# Side-chain swaps in a nanobody designed against a Bacteroides DUF4286 protein

The target was a DUF4286 family protein from Bacteroides sp.

Target sequence: MMTIFNTTFFFAEAIAEKLRAELRTHWLKASTSLGVLPPLVLRMDAEEGVCRLAIQTYLQSPVEAERFEQEIASVLISYLTSMFGPEQFTAFSTIMEETEL

Starting nanobody, numbered sequentially along the chain: QVQLQESGGGLVQAGGSLRLSCAASGTTSSIFFTGWYRQAPGKERELVAGISDDGDTRYADSVKSRFTISRDNAKNTVYLQMNSLKPEDTAVYYCAAFAFDGTYRFYWGQGTQVTVSS

All structures and effects on binding were computational predictions, not measurements.

## 1. F32H and D54S

In the starting binder, F32 in CDR1 rested against target H26 and Y79, while D54 in CDR2 grazed target K18. Swapping them for histidine and serine was predicted to impair binding, so the starting sequence remained the working design. The variant could not be placed reliably, leaving the structural cause unknown.

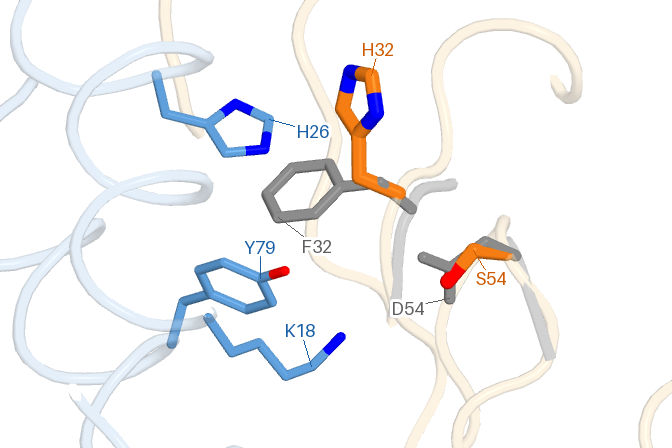
F32H and D54S near target K18, H26 and Y79, with old side chains gray, new ones orange and target residues blue. In every panel, a dashed line is a polar contact in that particular model; the text follows the consensus of the predictions, so the two can differ.

## 2. D56V and F98Y

Binder D56 in CDR2 formed a salt bridge with target K18, and F98 in CDR3 lay across the target's helical V75, S78 and Y79. This design outperformed the start in silico and became the working design. Y98 kept those contacts and added hydrogen bonds to the side chain and backbone of S78, whereas V56 only brushed target K18 and M83. The new hydroxyl may have outweighed the lost salt bridge, although neither swap was tested alone.

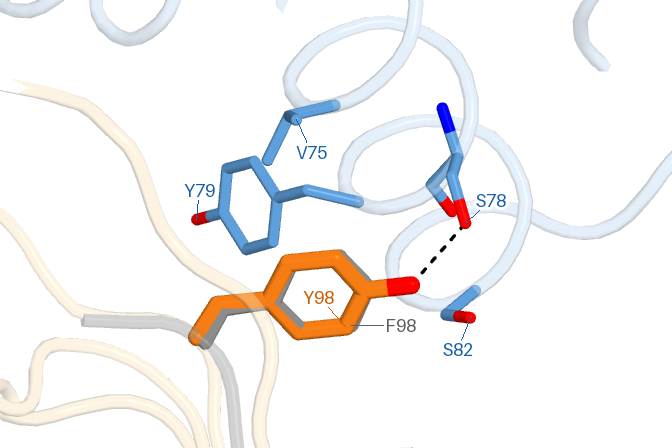
F98Y beside target V75, S78, Y79 and S82.

## 3. R58S and Y98F

The binder's CDR2 residue R58 touched target M83 and hydrogen-bonded to its backbone, while Y98 bonded to target S78. Together, the swaps were expected to reduce affinity and were dropped. S58 retained the backbone bond but lost the packing, and F98 gave up the S78 bonds and contact with target V75. Either loss could have contributed.

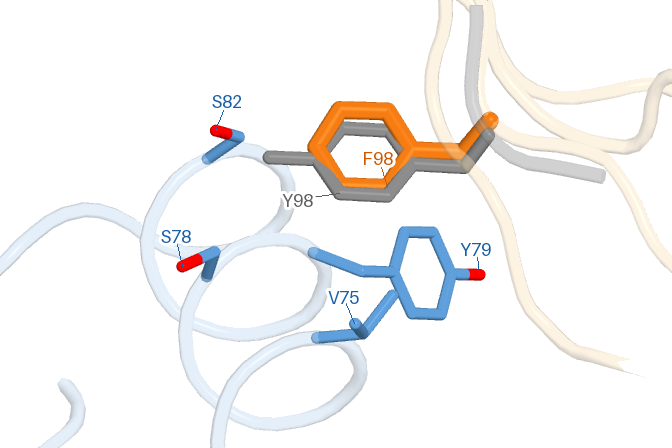
Y98F with target V75, S78, Y79 and S82.

## 4. F32M and R58Y

Methionine replaced binder F32, which lay against target H26 and Y79, and tyrosine replaced R58, the partner of target M83. The design underperformed by a wide margin in silico and was discarded. No dependable binding geometry emerged, so contacts could not show whether losing the ring or the charge mattered more.

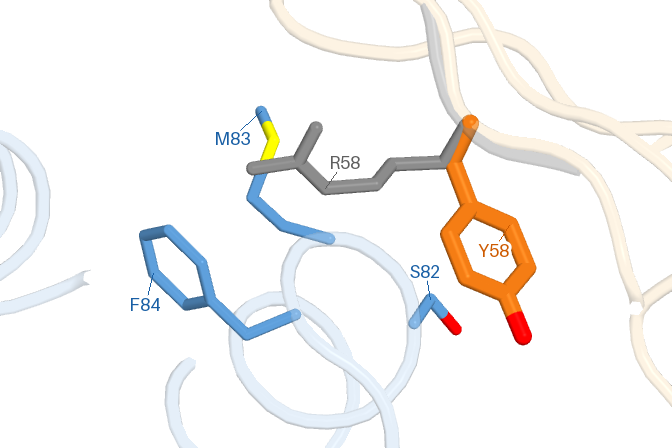
R58Y overlaid on the working design's pose, near target S82, M83 and F84.

## 5. F33Y and Y104F

Binder F33 in CDR1 contacted target Y79, S82 and M83. Y104 in CDR3 hydrogen-bonded to target H26 and also met I72, V75 and L76. Adding a hydroxyl to the first ring and removing it from the second was predicted to impair binding severely, and neither swap was kept. The pose was uncertain, but one possibility is that a hydroxyl fitted poorly in the largely nonpolar surroundings of position 33.

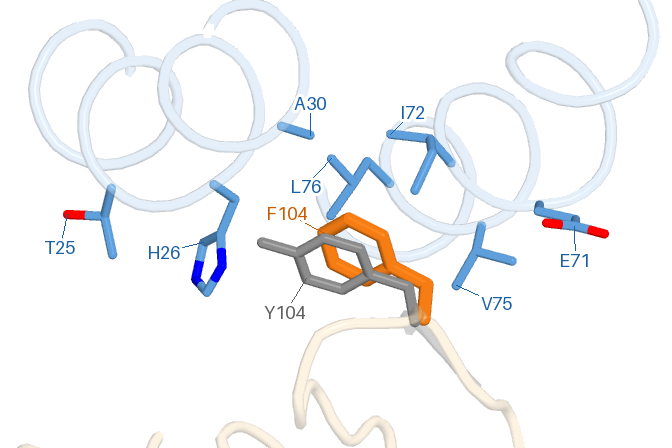
Y104F superimposed on the working design's pose, among target T25, H26, A30, E71, I72, V75 and L76.

## 6. F33L and R58I

Branched aliphatic residues replaced binder F33 and R58, both of which touched target M83. A large reduction in affinity was expected, and the working design stood. Although no reliable complex was obtained, leucine lacks a flat aromatic face and isoleucine's side chain cannot donate a hydrogen bond, so both swaps plausibly weakened this part of the interface.

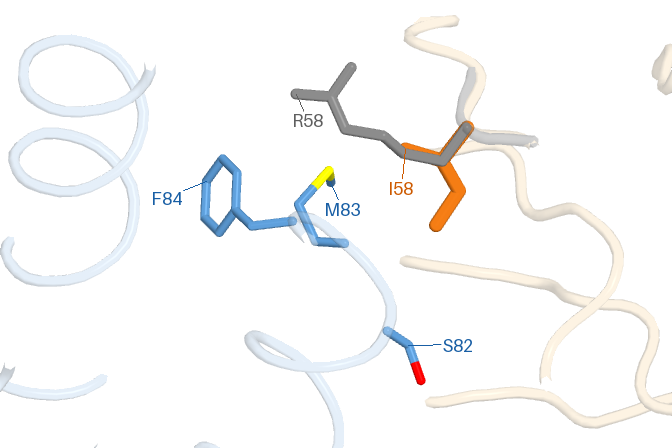
R58I laid onto the working design's pose, beside target S82, M83 and F84.

## 7. V56S and Y98M

Binder V56 made only glancing contact with target K18 and M83, whereas Y98 covered target V75, S78 and Y79. The variant markedly underperformed in silico and was set aside. Its placement was too uncertain to assign contacts, though methionine offered neither the ring nor the hydroxyl that tyrosine had presented to the helix.

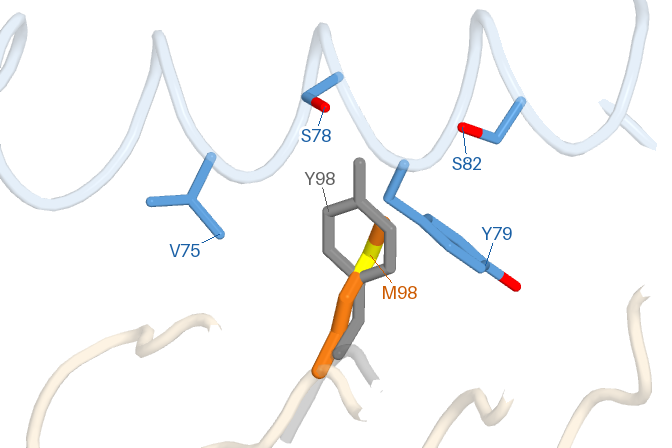
Y98M near target V75, S78, Y79 and S82.

## 8. F32L and Y98F

Leucine replaced binder F32, next to target H26 and Y79, while Y98 lost the hydroxyl that bonded to target S78. Predicted binding was essentially unchanged, and the working design was retained. L32 kept both neighbors, and F98 met target V75, L76 and Y79. Binder R58 moved from target M83 to G85, and binder F106 reached target S78 and Y79. This repacking may have offset the missing hydrogen bonds.

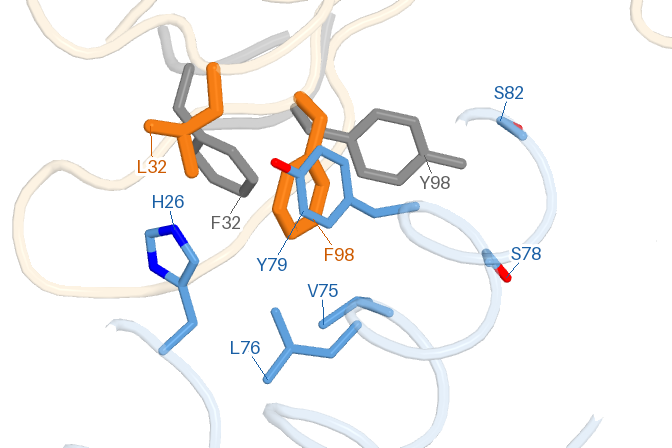
Y98F and F32L with target H26, V75, L76, S78, Y79 and S82.

## 9. F100Q and F106E

Two CDR3 phenylalanines, neither in steady contact with the target in the working design, were swapped for polar residues. The pair was predicted to improve binding greatly and was carried forward. E106 hydrogen-bonded to target S78, while Q100 still had no lasting partner. Binder T103 gained contact with target E71, and binder Y104 formed a backbone-to-backbone hydrogen bond with it, although Y98 lost its bond to the S78 backbone. The swaps may jointly have helped CDR3 settle along the target helix.

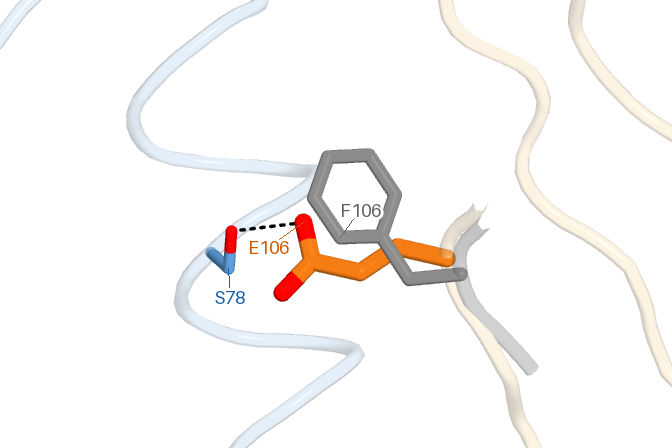
F106E beside target S78.

## 10. Y98H and Y104I

Both swapped binder tyrosines combined packing with hydrogen bonding, Y98 to target S78 and Y104 to target H26 and E71. Their replacement was expected to reduce affinity sharply and was not adopted. H98 touched only target Y79. I104 kept target I72, V75 and L76 but lost H26 and E71. New bonds from binder Q100 to H26 apparently failed to compensate for the thinner coverage of the helix.

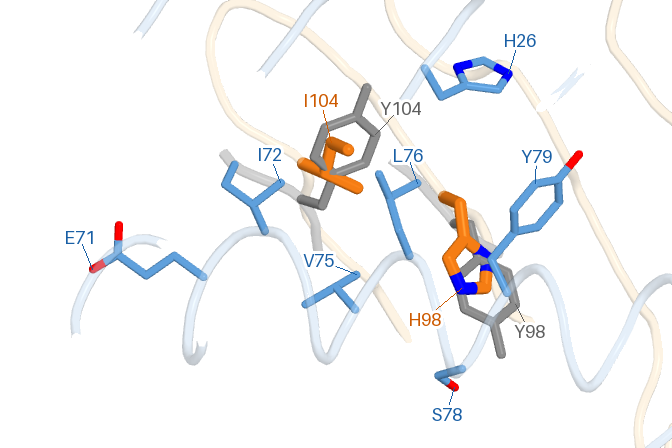
Y104I and Y98H among target H26, E71, I72, V75, L76, S78 and Y79.

## 11. F32L and Y104V

Binder F32 and Y104 both touched target H26, with F32 also on Y79 and Y104 on E71, I72, V75 and L76. With smaller aliphatic residues at both positions, the variant outperformed the working design in silico and replaced it.

L32 kept target Y79, and V104 sat against target H26, L76 and Y79. Binder Y98 lost its hydrogen bond to target S78, but D54 gained a salt bridge to target K18, and F33 and R58 engaged target S82, the latter by bonding to its backbone. Reduced bulk may have let CDR1 and CDR2 seat more favorably.

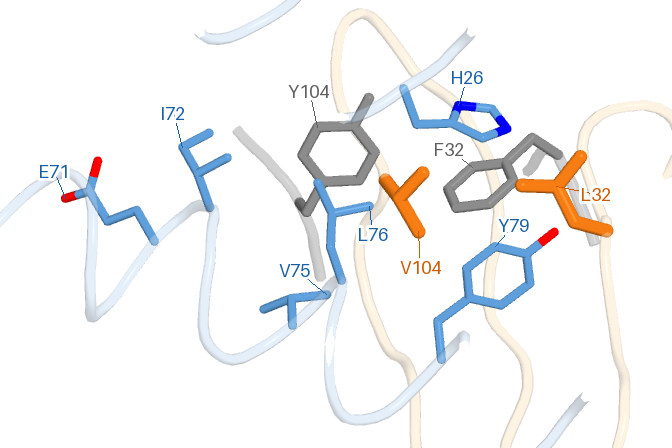
Y104V and F32L with target H26, E71, I72, V75, L76 and Y79.

## 12. F33K and T103D

Charges were introduced at binder F33, which lay on target Y79, S82 and M83, and at T103, now beside target I72. Predicted binding was strongly impaired, and both swaps were dropped. K33 lost Y79, D103 stayed against I72, and binder Y37 and R58 lost their hydrogen bonds to S82. Placing charged groups against nonpolar surface was probably costly.

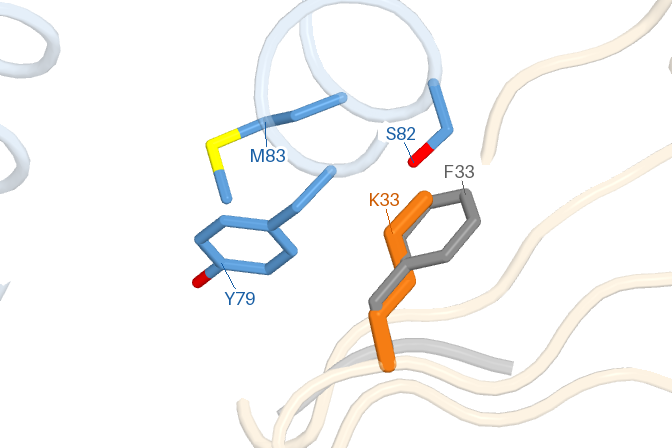
F33K near target Y79, S82 and M83.

## 13. Y98W and V104A

This design enlarged binder Y98, on target V75, S78 and Y79, and trimmed V104, on target H26, L76 and Y79. It underperformed heavily in silico and was not kept. W98 preserved its neighbors and hydrogen-bonded to S78, while A104 touched only V75 and L76, and binder R58 left target G85. Alanine may have underfilled its site, or the bulky indole may have disturbed the fit.

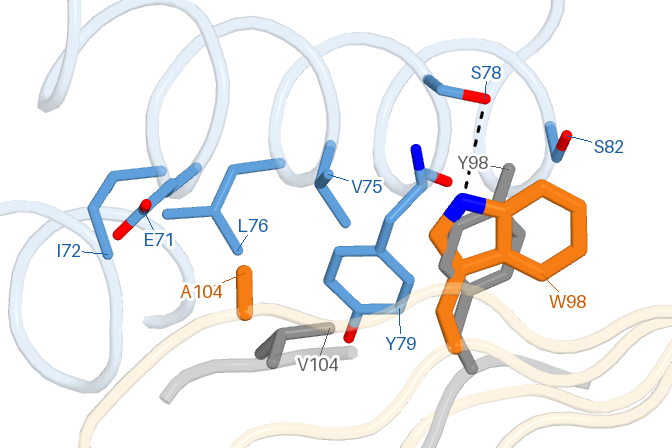
Y98W and V104A among target E71, I72, V75, L76, S78, Y79 and S82.

## 14. F33W and R58W

Tryptophan replaced binder F33, on target Y79, S82 and M83, and R58, which bonded to the S82 backbone and lay along target F84 and G85. Affinity was expected to fall, leaving the working design in place. W33 kept the same partners, but W58 retained only G85. Losing arginine's flexible reach to the backbone was a plausible cause, though not an isolated one.

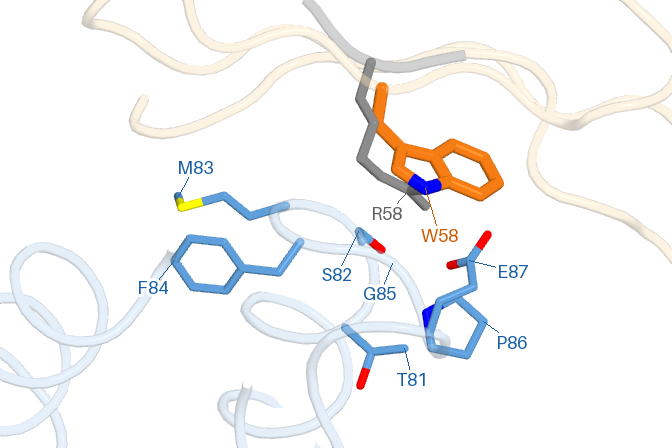
R58W beside the target stretch from T81 to E87.

## 15. Y98F and R105G

Binder Y98 rested on target V75, S78 and Y79, and R105 in CDR3 merely skimmed V75. The swaps were predicted to impair binding substantially and were rejected. Contacts at the two positions were unchanged and did not explain the result. Binder R58, however, lost its hold on target S82 and G85, perhaps because glycine loosened CDR3 and altered how the binder sat.

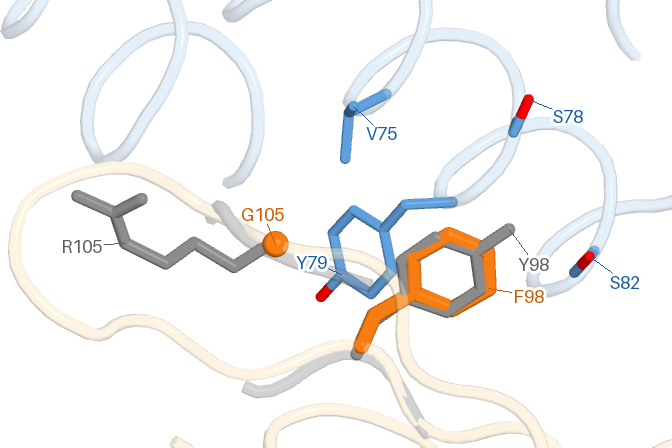
Y98F and R105G with target V75, S78, Y79 and S82.

## 16. D54E and T103L

Longer side chains replaced binder D54, paired with target K18, and T103, in contact with target I72. The variant performed comparably in silico and did not displace the working design. E54 preserved the salt bridge, while L103 moved to target K29 and A30, and the backbone of binder G102 bonded to K29. The new contacts seemed to be worth about as much as the old.

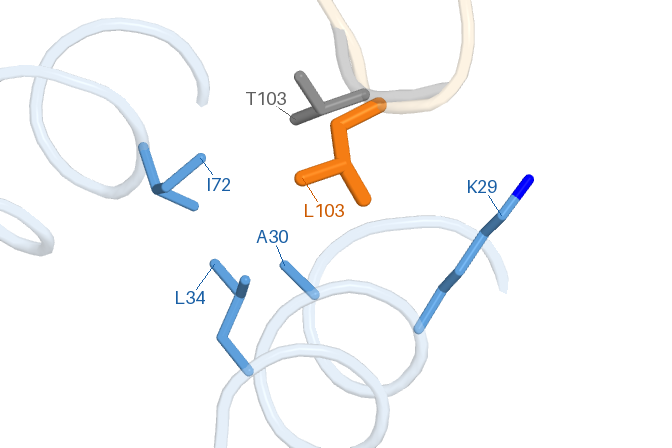
T103L near target K29, A30, L34 and I72.

## 17. R58F and E106V

Hydrophobic residues replaced binder R58, which engaged target S82, F84 and G85, and E106, by now only lightly touching target V75. Expected affinity dropped steeply, and the swaps were discarded. The binder shifted, bringing F58 to target T81 and V106 to target E71, I72 and V75. Its framework residues Y37 and L47 left target S82, and F33 left target M83. The added nonpolar surface may have favored a poorer register along the helix.

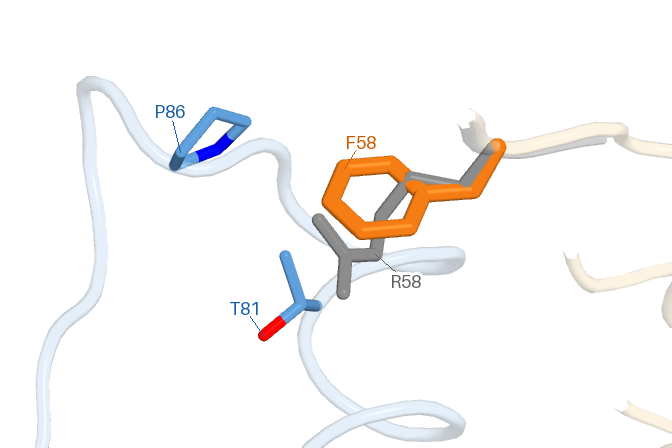
R58F near target T81 and P86, with the earlier binder laid onto the new pose.

## 18. Y98W and V104I

Bulk was added at binder Y98, over target V75, S78 and Y79, and at V104, against target H26, L76 and Y79. In silico, this design greatly underperformed the working design, which was retained. I104 kept valine's partners, and W98 exchanged V75 for target S82. Both W98 and binder E106 hydrogen-bonded to S78, yet D54 lost its salt bridge to target K18 and R58 lost target G85. A bulkier CDR3 may have levered CDR2 away.

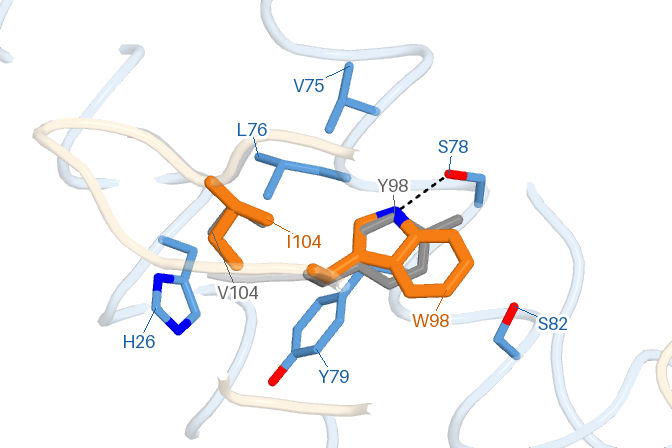
Y98W and V104I among target H26, V75, L76, S78, Y79 and S82.

## 19. V56L and Q100D

Binder V56 sat at the fringe of target K18, and Q100 at the fringe of target H26 and K29. The swaps had little predicted effect on affinity and were not carried forward. L56 packed against K18, while D100 met H26 and formed a salt bridge with K29. Such peripheral contacts may gain little over interactions with water.

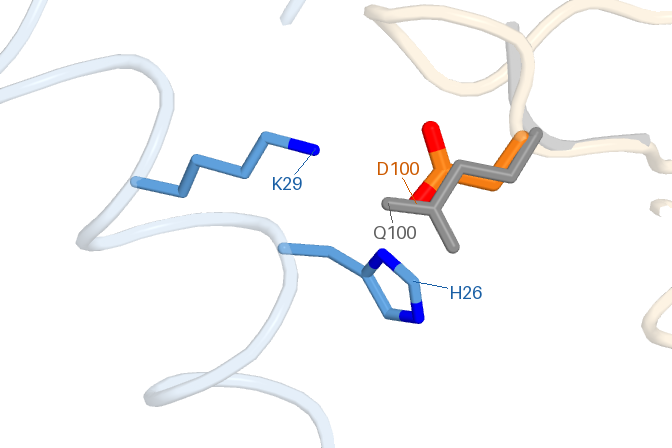
Q100D beside target H26 and K29.

## The resulting design and what the predictions favored

Design 11 was the best overall, with a confidently modelled interface and much stronger predicted binding than the start. It carried F32L, D56V, F98Y, F100Q, Y104V and F106E.

Final sequence: QVQLQESGGGLVQAGGSLRLSCAASGTTSSILFTGWYRQAPGKERELVAGISDDGVTRYADSVKSRFTISRDNAKNTVYLQMNSLKPEDTAVYYCAAYAQDGTVREYWGQGTQVTVSS

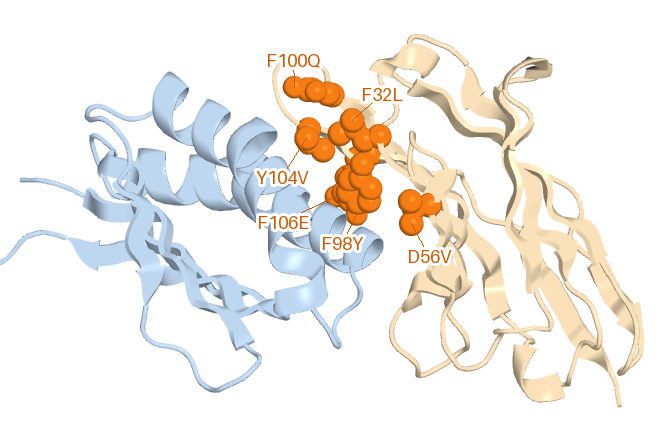
The final complex, with the target pale blue, the binder pale orange and side chains that differ from the start as orange spheres.

The predictions favored a binder that covered the target helix from I72 to M83, with binder L32, F33, Y98 and V104 gathered around target Y79. Polar contacts flanked this cluster: binder Y37 and R58 hydrogen-bonded to target S82, which L47 also touched, and D54 paired with target K18. Because swaps came in pairs, preferences at single positions remain inferences.

Phenylalanine at binder position 33 and arginine at 58 appeared the most important to keep, since every design that replaced either underperformed. Position 98 favored tyrosine, with phenylalanine tolerated in one pairing. Leucine at 32 with valine at 104 suited the nonpolar patch, and polar residues at 100 and 106 were preferred to two phenylalanines. Either acidic residue served at 54, and either valine or leucine at 56.

The predictions argued against pairings that put charges at binder positions 33 and 103, tryptophan, histidine or methionine at 98, or glycine at 105. Above all, they favored CDR3 side chains that fitted the helix while leaving CDR2 and the framework engaged around target S82, rather than ones that simply added local contacts.